# Substitutions in a minibinder against a protein tyrosine phosphatase

The starting design was a helical minibinder of 86 residues, modelled against a protein tyrosine phosphatase. Every structure and outcome below was computed, and none was measured.

Target sequence: MSNTDTKEYDLALGDTTVKLFIKSSDTSGINFINVHQNEVTSKGAGEHILQQFGGRMLYITHGNGTPRNVESYLNGERYEFDPNRMFDDVGAEASLREFGSVSEDALRAVRNFAERILDFLLPGQDHVIALHNNYNSPSYSFKSYFSPPLSHDVLKIYPEVCPESGTGEFFYTTVEDWFDALKQKEIFNIVLQNNKAVENDGSLSVYAGENNIWYSNVEAEHDHLEQQVDMLSAIHSVLFPNANQPLVVDL

Starting binder sequence: MSLIERMKEKLREFLLEELDDPDDLEDYFEDFGAYDPNFNQDNFVEILMAVAEDDGKDLDDLFDSFLDHLEDNGFTEKELRVLRIP

Predicted starting complex, target first:
């Protein structure tokens, strides 16, 4: 039985639109978001979990191909931003400046777009699981949380000595109960965000920590689909301890 | 000029000095999206990974050398964060 349904929404962003998709099953459950269109492995891992256990996943498409950053126009002026910076004006303005032009109109357009995403993501939900991939590179990996600047954002980290390998796969959560539950499995890399000290980069994790939303990012290296599915299954079992059976049932 | 475009210009300067064969620079730029309008921090990572693999260099050392090059050319610590944040 196909148990997923996909709804499409055109969301305004300046003079253009971004498509928001909400893929869901007949069963309520896990609440996924994938904000970076190029992170296709994590989207695929989320789809695997939806098929097996139910839930829903929000994701966006824009531009040509699968670009990471969102591009738009206002009055013929191009602007570009990282959608994982848009959840606060500080991050949105910094991202606009990093990739192009900044204006009050562009900042307002980005703010309004982020608010529309949150209006789909949060009502009726008690958690958010973000789906991301990385290159397991000096730019960003689990190792990044062992030294400045990102170590300043950490309340707890497991293991406390950086492993020699497998540093592309880690949880980054705002919730100490989830950190503790995942740590008890003894096989995962886990960062607990210091919600009081974290630098506001406009990311969803900072927004979640500030608004007492139960959140985890689940990171895997690009193409590590099996590893990411295993991680999502693990946090699903923490969230839904009585729902470990796949949705494959007789109709 | 955006921060990313200024950094891309310095990546070109850096790679002209770092590559075993500087004639390969345009292949890296073409192959990894340097001329695409959506060039971003991931493309820097992809280029440096490819160079490190091809030339047998340590990626951590190569990345740090690029950051040093940017610092030497007046980029601030705050600006360099674009290459270090998810």
């Amino acid at each position: 039985m196909s148990n997923t349904d996909t709804k499409e929404y055109d969301l305004a962003l300046g003079d253009t639109t971004v498509k928001l998709f909400i893929k869901s099953s007949d069963t309520s459950g896990i609440n996924f978001i994938n904000v970076h269109q190029n992170e296709v492995t994590s989207k695929g891992a989320g789809e695997h979990i939806l098929q097996q256990f139910g839930g829903r996943m929000l994701y966006i498409t824009h531009g040509n191909g699968t670009p990471r950053n969102v591009e738009s126009y206002l009055n013929g002026e191009r602007y570009e931003f990282d959608p994982n910076r848009m959840f606060d004006d500080v991050g949105a303005e910094a991202s606009l400046r990093e990739f192009g032009s900044v204006s009050e109109d562009a900042l307002r357009a980005v703010r309004n777009f982020a608010e529309r995403i949150l209006d789909f993501l949060l009502p009726g939900q008690d958690h958010v699981i973000a789906l991301h991939n990385n290159y397991n590179s000096p730019s960003y990996s689990f190792k990044s949380y062992f030294s400045p600047p990102l170590s300043h954002d950490v309340l707890k980290i497991y293991p406390e000595v950086c492993p020699e390998s497998g540093t592309g796969e880690f949880f980054y959560t705002t919730v100490e109960d989830w950190f503790d539950a995942l740590k008890q499995k003894e096989i995962f890399n886990i960062v607990l965000q210091n919600n009081k000290a974290v630098e506001n980069d406009g990311s969803l994790s900072v927004y979640a920590g500030e608004n007492n939303i139960w959140y985890s990012n689940v990171e895997a290296e690009h193409d590590h689909l099996e590893q990411q599915v295993d991680m999502l299954s693990a946090i699903h079992s923490v969230l839904f301890p009585n729902a470990n059976q796949p949705l494959v049932v007789d109709l | 000029m955006s921060l990313i475009e200024r950094m891309k210009e310095k990546l070109r300067e850096f790679l002209l000095e770092e590559l075993d064969d500087p004639d390969d620079l345009e292949d890296y730029f073409e192959d990894f999206g340097a001329y695409d309008p959506n060039f971003n921090q991931d493309n820097f990572v992809e280029i440096l990974m490819a160079v490190a693999e091809d030339d047998g260099k340590d990626l951590d050392d190569l990345f740090d050398s690029f950051l040093d090059h940017l610092e030497d050319n007046g980029f601030t610590e705050k600006e360099l964060r674009v290459l270090r944040i998810p």

At the binder's N-terminus, S2 and I4 rested on target F99, while L3 and I4 formed backbone hydrogen bonds with target E98. Binder helix 3 covered target Y135 with D42, V45, E46 and M49, and D42 also bonded to target N38 and R68. On helix 4, L59, D60 and F63 lay against the target loop at P138. The binder's last residue, P86, touched target R85 and Y140.

Each mutant was compared with its parent, the best design up to that point.

## Q41Y, L59E and F63W

With Q41Y, L59E and F63W, predicted association with the target deteriorated sharply. In binder helix 4, E59 only grazed target P138, where leucine had packed, while W63 kept the phenylalanine's contacts with target P138 and S139. On helix 3, Y41 settled against target F99, which glutamine had only brushed, but M49 left target Y135. The loss could not be assigned to one substitution from this mutant, and the parent was kept.

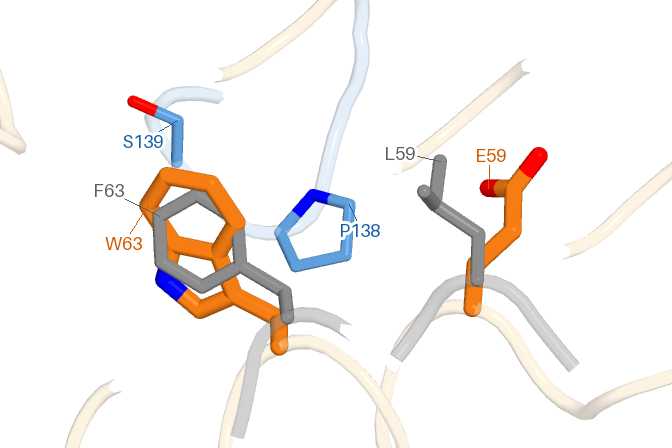
F63W and L59E beside target P138 and S139, with old side chains in gray, new ones in orange and target residues in blue. These views use one predicted model apiece and draw its polar contacts as dashes; the discussion ignores those that don't recur across predictions.

## L59E

L59E alone reduced predicted binding. Packing against target P138 was again largely lost, probably because a charged carboxylate is a poor partner for the nonpolar proline ring. New contacts from binder Q41 to target R68 and binder I85 to target R85 did not compensate. The smaller decline suggested that the previous mutant's other substitutions had added to its loss. The parent was unchanged.

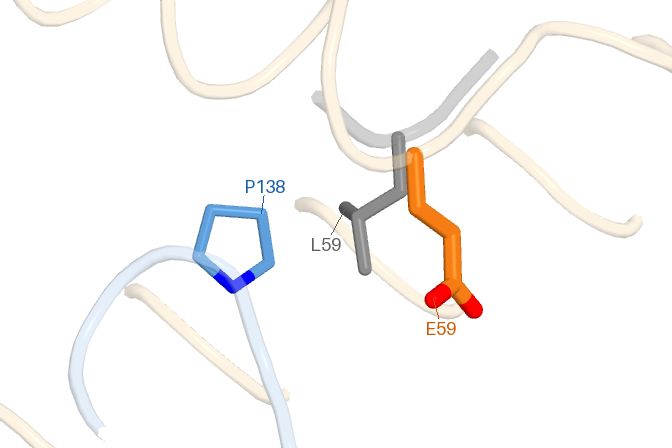
L59E next to target P138.

## I85Q

The computed effect of I85Q was favorable for binding. In the binder's C-terminal loop, isoleucine had made only glancing contact with a polar patch of target R68, R85, S139 and D201. Glutamine packed against target R85 and hydrogen-bonded to it, so its amide appeared to suit this site better than a hydrocarbon did.

Binder R81 also gained a salt bridge to target D153, and binder R84 bonded to the backbone of target P138, although binder P86 lost its backbone bond to target R85. This mutant became the parent.

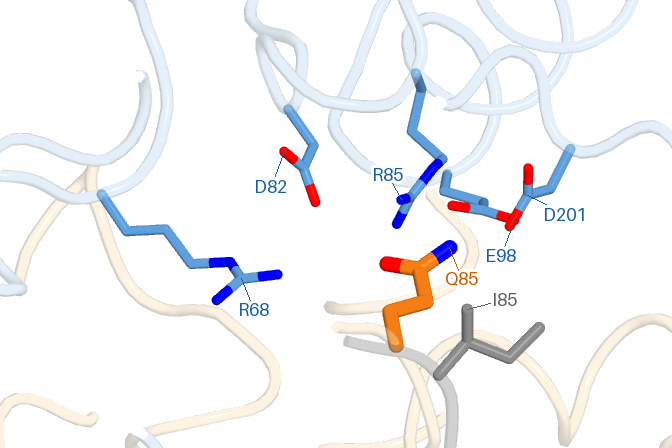
I85Q among target R68, D82, R85, E98 and D201.

## L3Y and V82I

After L3Y and V82I, predicted affinity was about the same. In binder helix 1, Y3 kept the leucine's packing and backbone hydrogen bond with target E98, consistent with a bond that needs no particular side chain. In helix 5, I82 lay on target E98 and F99 as valine had. Neither substitution was carried forward.

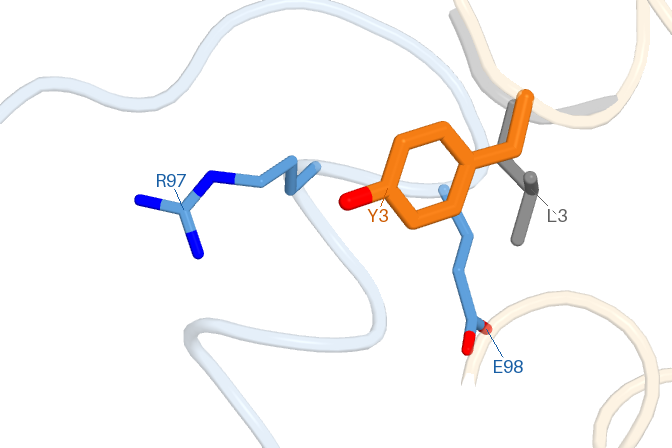
L3Y beside target R97 and E98.

## Q41E, D60S and R84N

The model indicated that Q41E, D60S and R84N would make binding much weaker. Binder E41 added a salt bridge to target R68, which glutamine had only packed against, but came close to the like charge of target D82. Binder S60 lost the aspartate's salt bridge to target K143 and most of its contact with P138. In the C-terminal loop, N84 traded the arginine's contacts with target P138 and P149 for ones with S139 and L150.

Repulsion and lost contacts may both have contributed, but their shares were unresolved. The parent was retained.

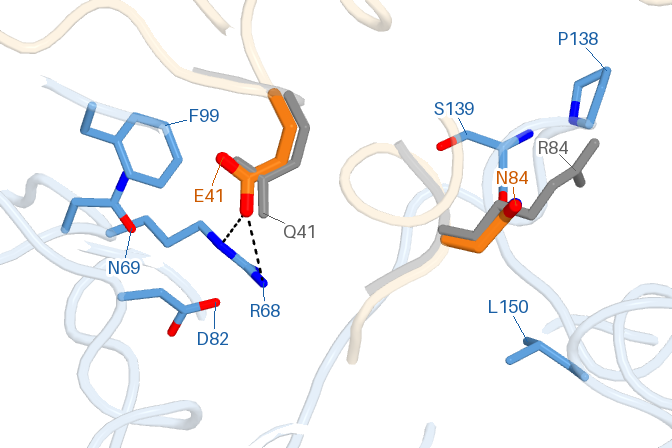
R84N and Q41E with target R68, D82, P138, S139 and L150.

## F39M and Q85H

With F39M and Q85H, association seemed far poorer in the prediction. Loop position 39 of the binder only skimmed target E80 and F99 with either side chain. H85 hydrogen-bonded to target R68 instead of target R85, and its neighbors shifted: binder R84 lost target P138 and P149, and binder P86 switched its backbone bond from target R68 to R85. The rearranged tail may have been costly, though an effect of F39M on the binder's fold could not be excluded. Both were discarded.

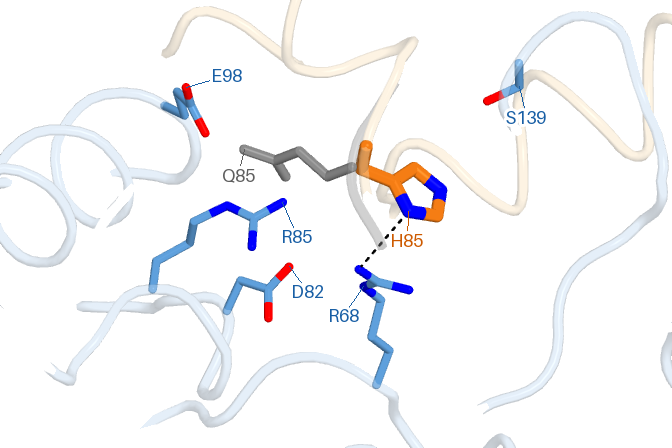
Q85H among target R68, D82, R85, E98 and S139.

## L3H, D42L and F63P

Together, L3H, D42L and F63P greatly reduced predicted binding. The model could not place this binder reliably, so no new contacts could be read. The original residues had touched target E98, Y135 and P138, respectively. Proline lacks a backbone amide hydrogen and could have disrupted binder helix 4, but that explanation was not tested separately. The parent stayed.

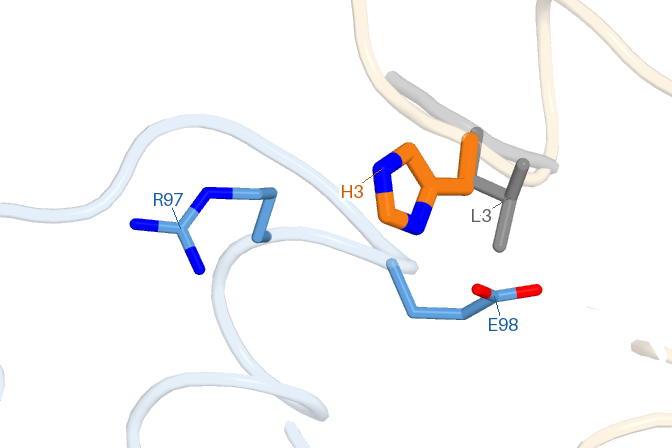
L3H and target R97 and E98.

## S2D

The predicted effect of S2D was unfavorable. Serine at the binder's N-terminus had rested on target F99, whereas aspartate touched E98, F99 and G100. Despite this broader contact, a negative charge beside a target glutamate and an aromatic ring was plausibly a poor fit. Binder D60 also lost its salt bridge to target K143. S2D was not kept.

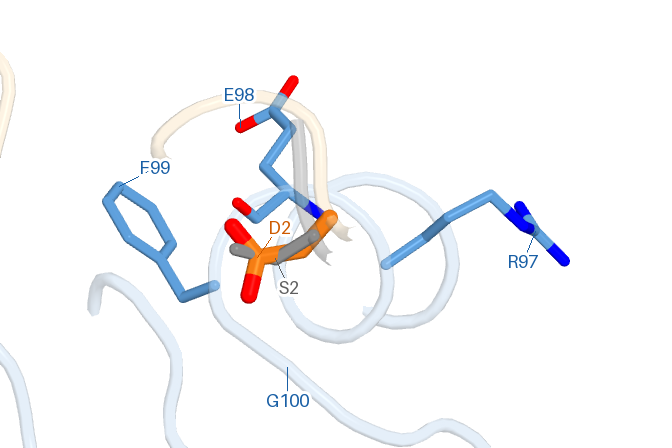
S2D against target R97, E98, F99 and G100.

## S2M and I4L

After S2M and I4L, computed affinity was much lower. Binder M2 lay on target G100 instead of F99. L4 packed against target E98 and F99, but the backbone bonds from binder positions 3 and 4 to E98 both disappeared. The longer methionine or the differently branched leucine may have displaced the start of helix 1. The parent was retained.

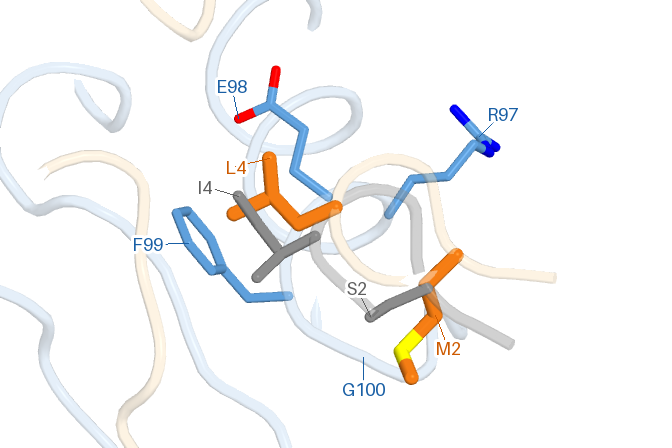
S2M and I4L along target R97, E98, F99 and G100.

## D42Y

On this prediction, D42Y would weaken binding. The tyrosine on binder helix 3 packed against target R68 and Y135 but lost the aspartate's hydrogen bond to target N38. Binder Q85 also lost its bond to target R85. Added bulk apparently could not replace a carboxylate at this polar site, and D42 was kept.

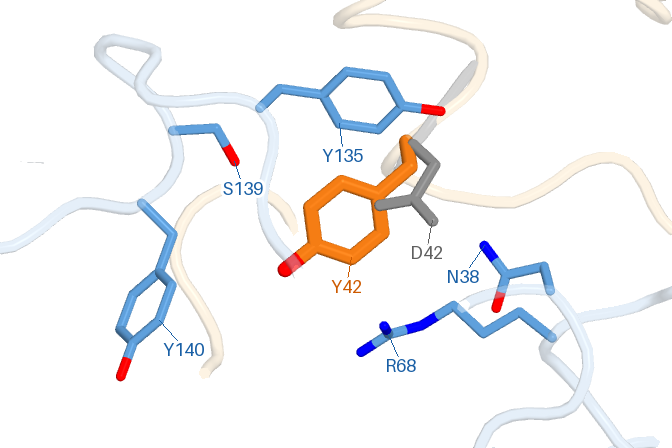
D42Y with target N38, R68 and Y135.

## D42L

With D42L alone, modelled association deteriorated. Like tyrosine, leucine touched target R68 and Y135 without bonding to target N38, which supported a role for that hydrogen bond. The decline was smaller than when L3H and F63P accompanied it, so D42L did not explain that whole loss. The parent was unchanged.

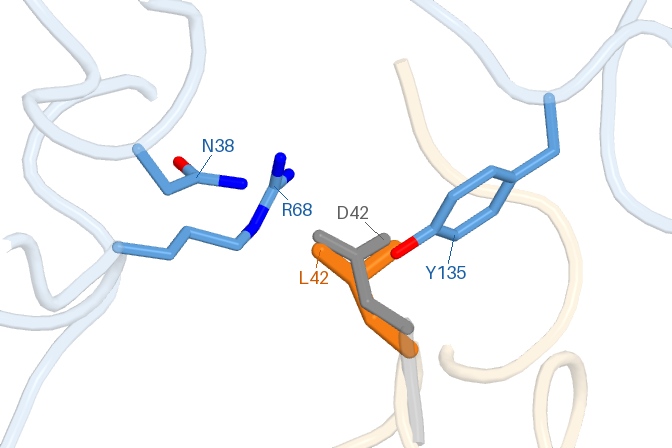
D42L among target N38, R68 and Y135.

## I4L and P86M

I4L and P86M cut predicted binding substantially. This time binder L4 kept its backbone bond to target E98, and terminal M86 reproduced the proline's contacts with target R68 and Y140. Binder R81 moved from target D153 to E199, and binder V82 left target F99. These modest changes did not explain the size of the loss. I4L had appeared in two much poorer mutants, though never alone. Neither substitution was adopted.

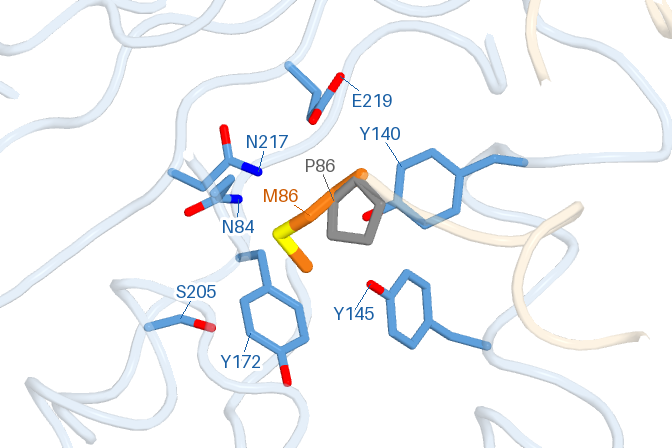
P86M near target Y140, Y145, Y172 and S205.

## D42E and Q85R

The combined effect of D42E and Q85R was predicted to favor binding. Binder E42 preserved the hydrogen bond to target N38 and the contact with Y135, and its longer side chain formed a salt bridge to target R68, absent in the parent. Binder R85 lost the glutamine's hydrogen bond to target R85 but still packed there, and gained a salt bridge to target E98.

The new pairings apparently outweighed nearby like charges, target E39 for the glutamate and target R85 for the arginine. Neither substitution was tested alone, and both entered the new parent.

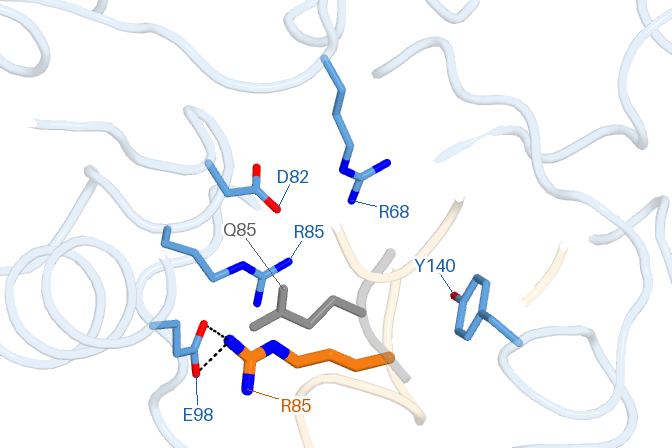
Q85R among target R68, D82, R85, E98 and Y140.

## S2A, D64F and P86R

After S2A, D64F and P86R, expected affinity was higher. Binder A2 stayed on target F99, as serine had. On helix 4, D64 had made no lasting contact, whereas F64 packed against target P138, a suitable partner for an aromatic ring.

Binder R86 lost the backbone bond to target R68 but kept the proline's contacts with target R85 and Y140. It also reached target Y172, formed a salt bridge to D201 and hydrogen-bonded to S203 and S205. Arginine's long stem and charged tip seemed well matched to this aromatic and polar site, although individual contributions were not separated. All three were carried forward.

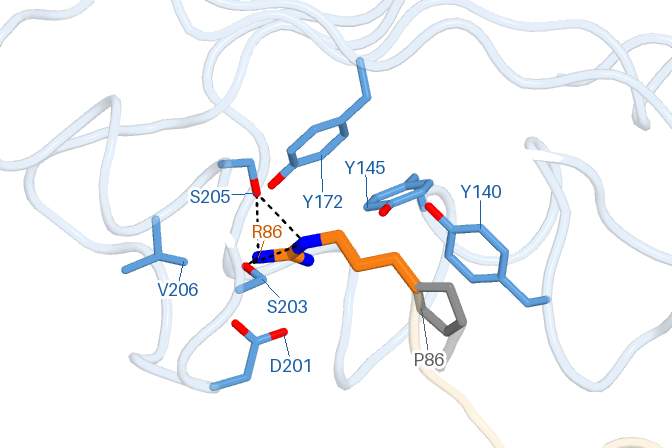
P86R with target Y140, Y172, D201, S203 and S205.

## L3E

According to the model, L3E would make little difference to binding. Binder E3 kept the backbone bond and packing with target E98 and added both with target R97. Its charge lay close to that of E98, which may have offset the gain. L3 was retained.

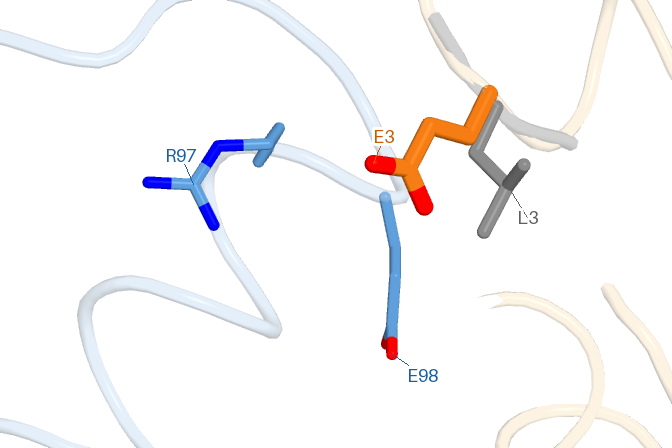
L3E beside target R97 and E98.

## Final design and target preferences

The best design carried S2A, D42E, D64F, I85R (by way of glutamine) and P86R. Its interface was modelled with confidence, and its predicted binding was far better than that of the starting design.

Final binder sequence: MALIERMKEKLREFLLEELDDPDDLEDYFEDFGAYDPNFNQENFVEILMAVAEDDGKDLDDLFFSFLDHLEDNGFTEKELRVLRRR

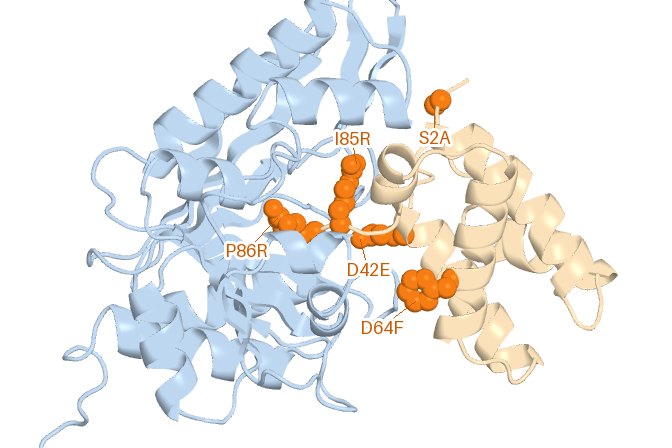
The final complex, with the target in pale blue, the binder in pale orange and side chains that differ from the start as orange spheres.

The predictions favored a small, uncharged residue at binder position 2 against target F99, with the backbone of positions 3 and 4 bonded to target E98. Position 3 tolerated tyrosine and glutamate, while isoleucine remained the safer choice at 4. On helix 3, they favored a carboxylate at 42 for target N38 and R68, with V45, E46 and M49 left in place over target Y135. Around target P138, the preferred design had nonpolar residues: L59, F63 and F64. In the tail, long polar side chains suited position 85, and the best combination had arginines at 85 and 86, paired with target E98 and D201.

The predictions argued against aspartate at 2, glutamate at 59, and leucine or tyrosine at 42. Proline at 63, leucine at 4 and histidine at 85 also warranted caution, although each was seen only alongside other substitutions.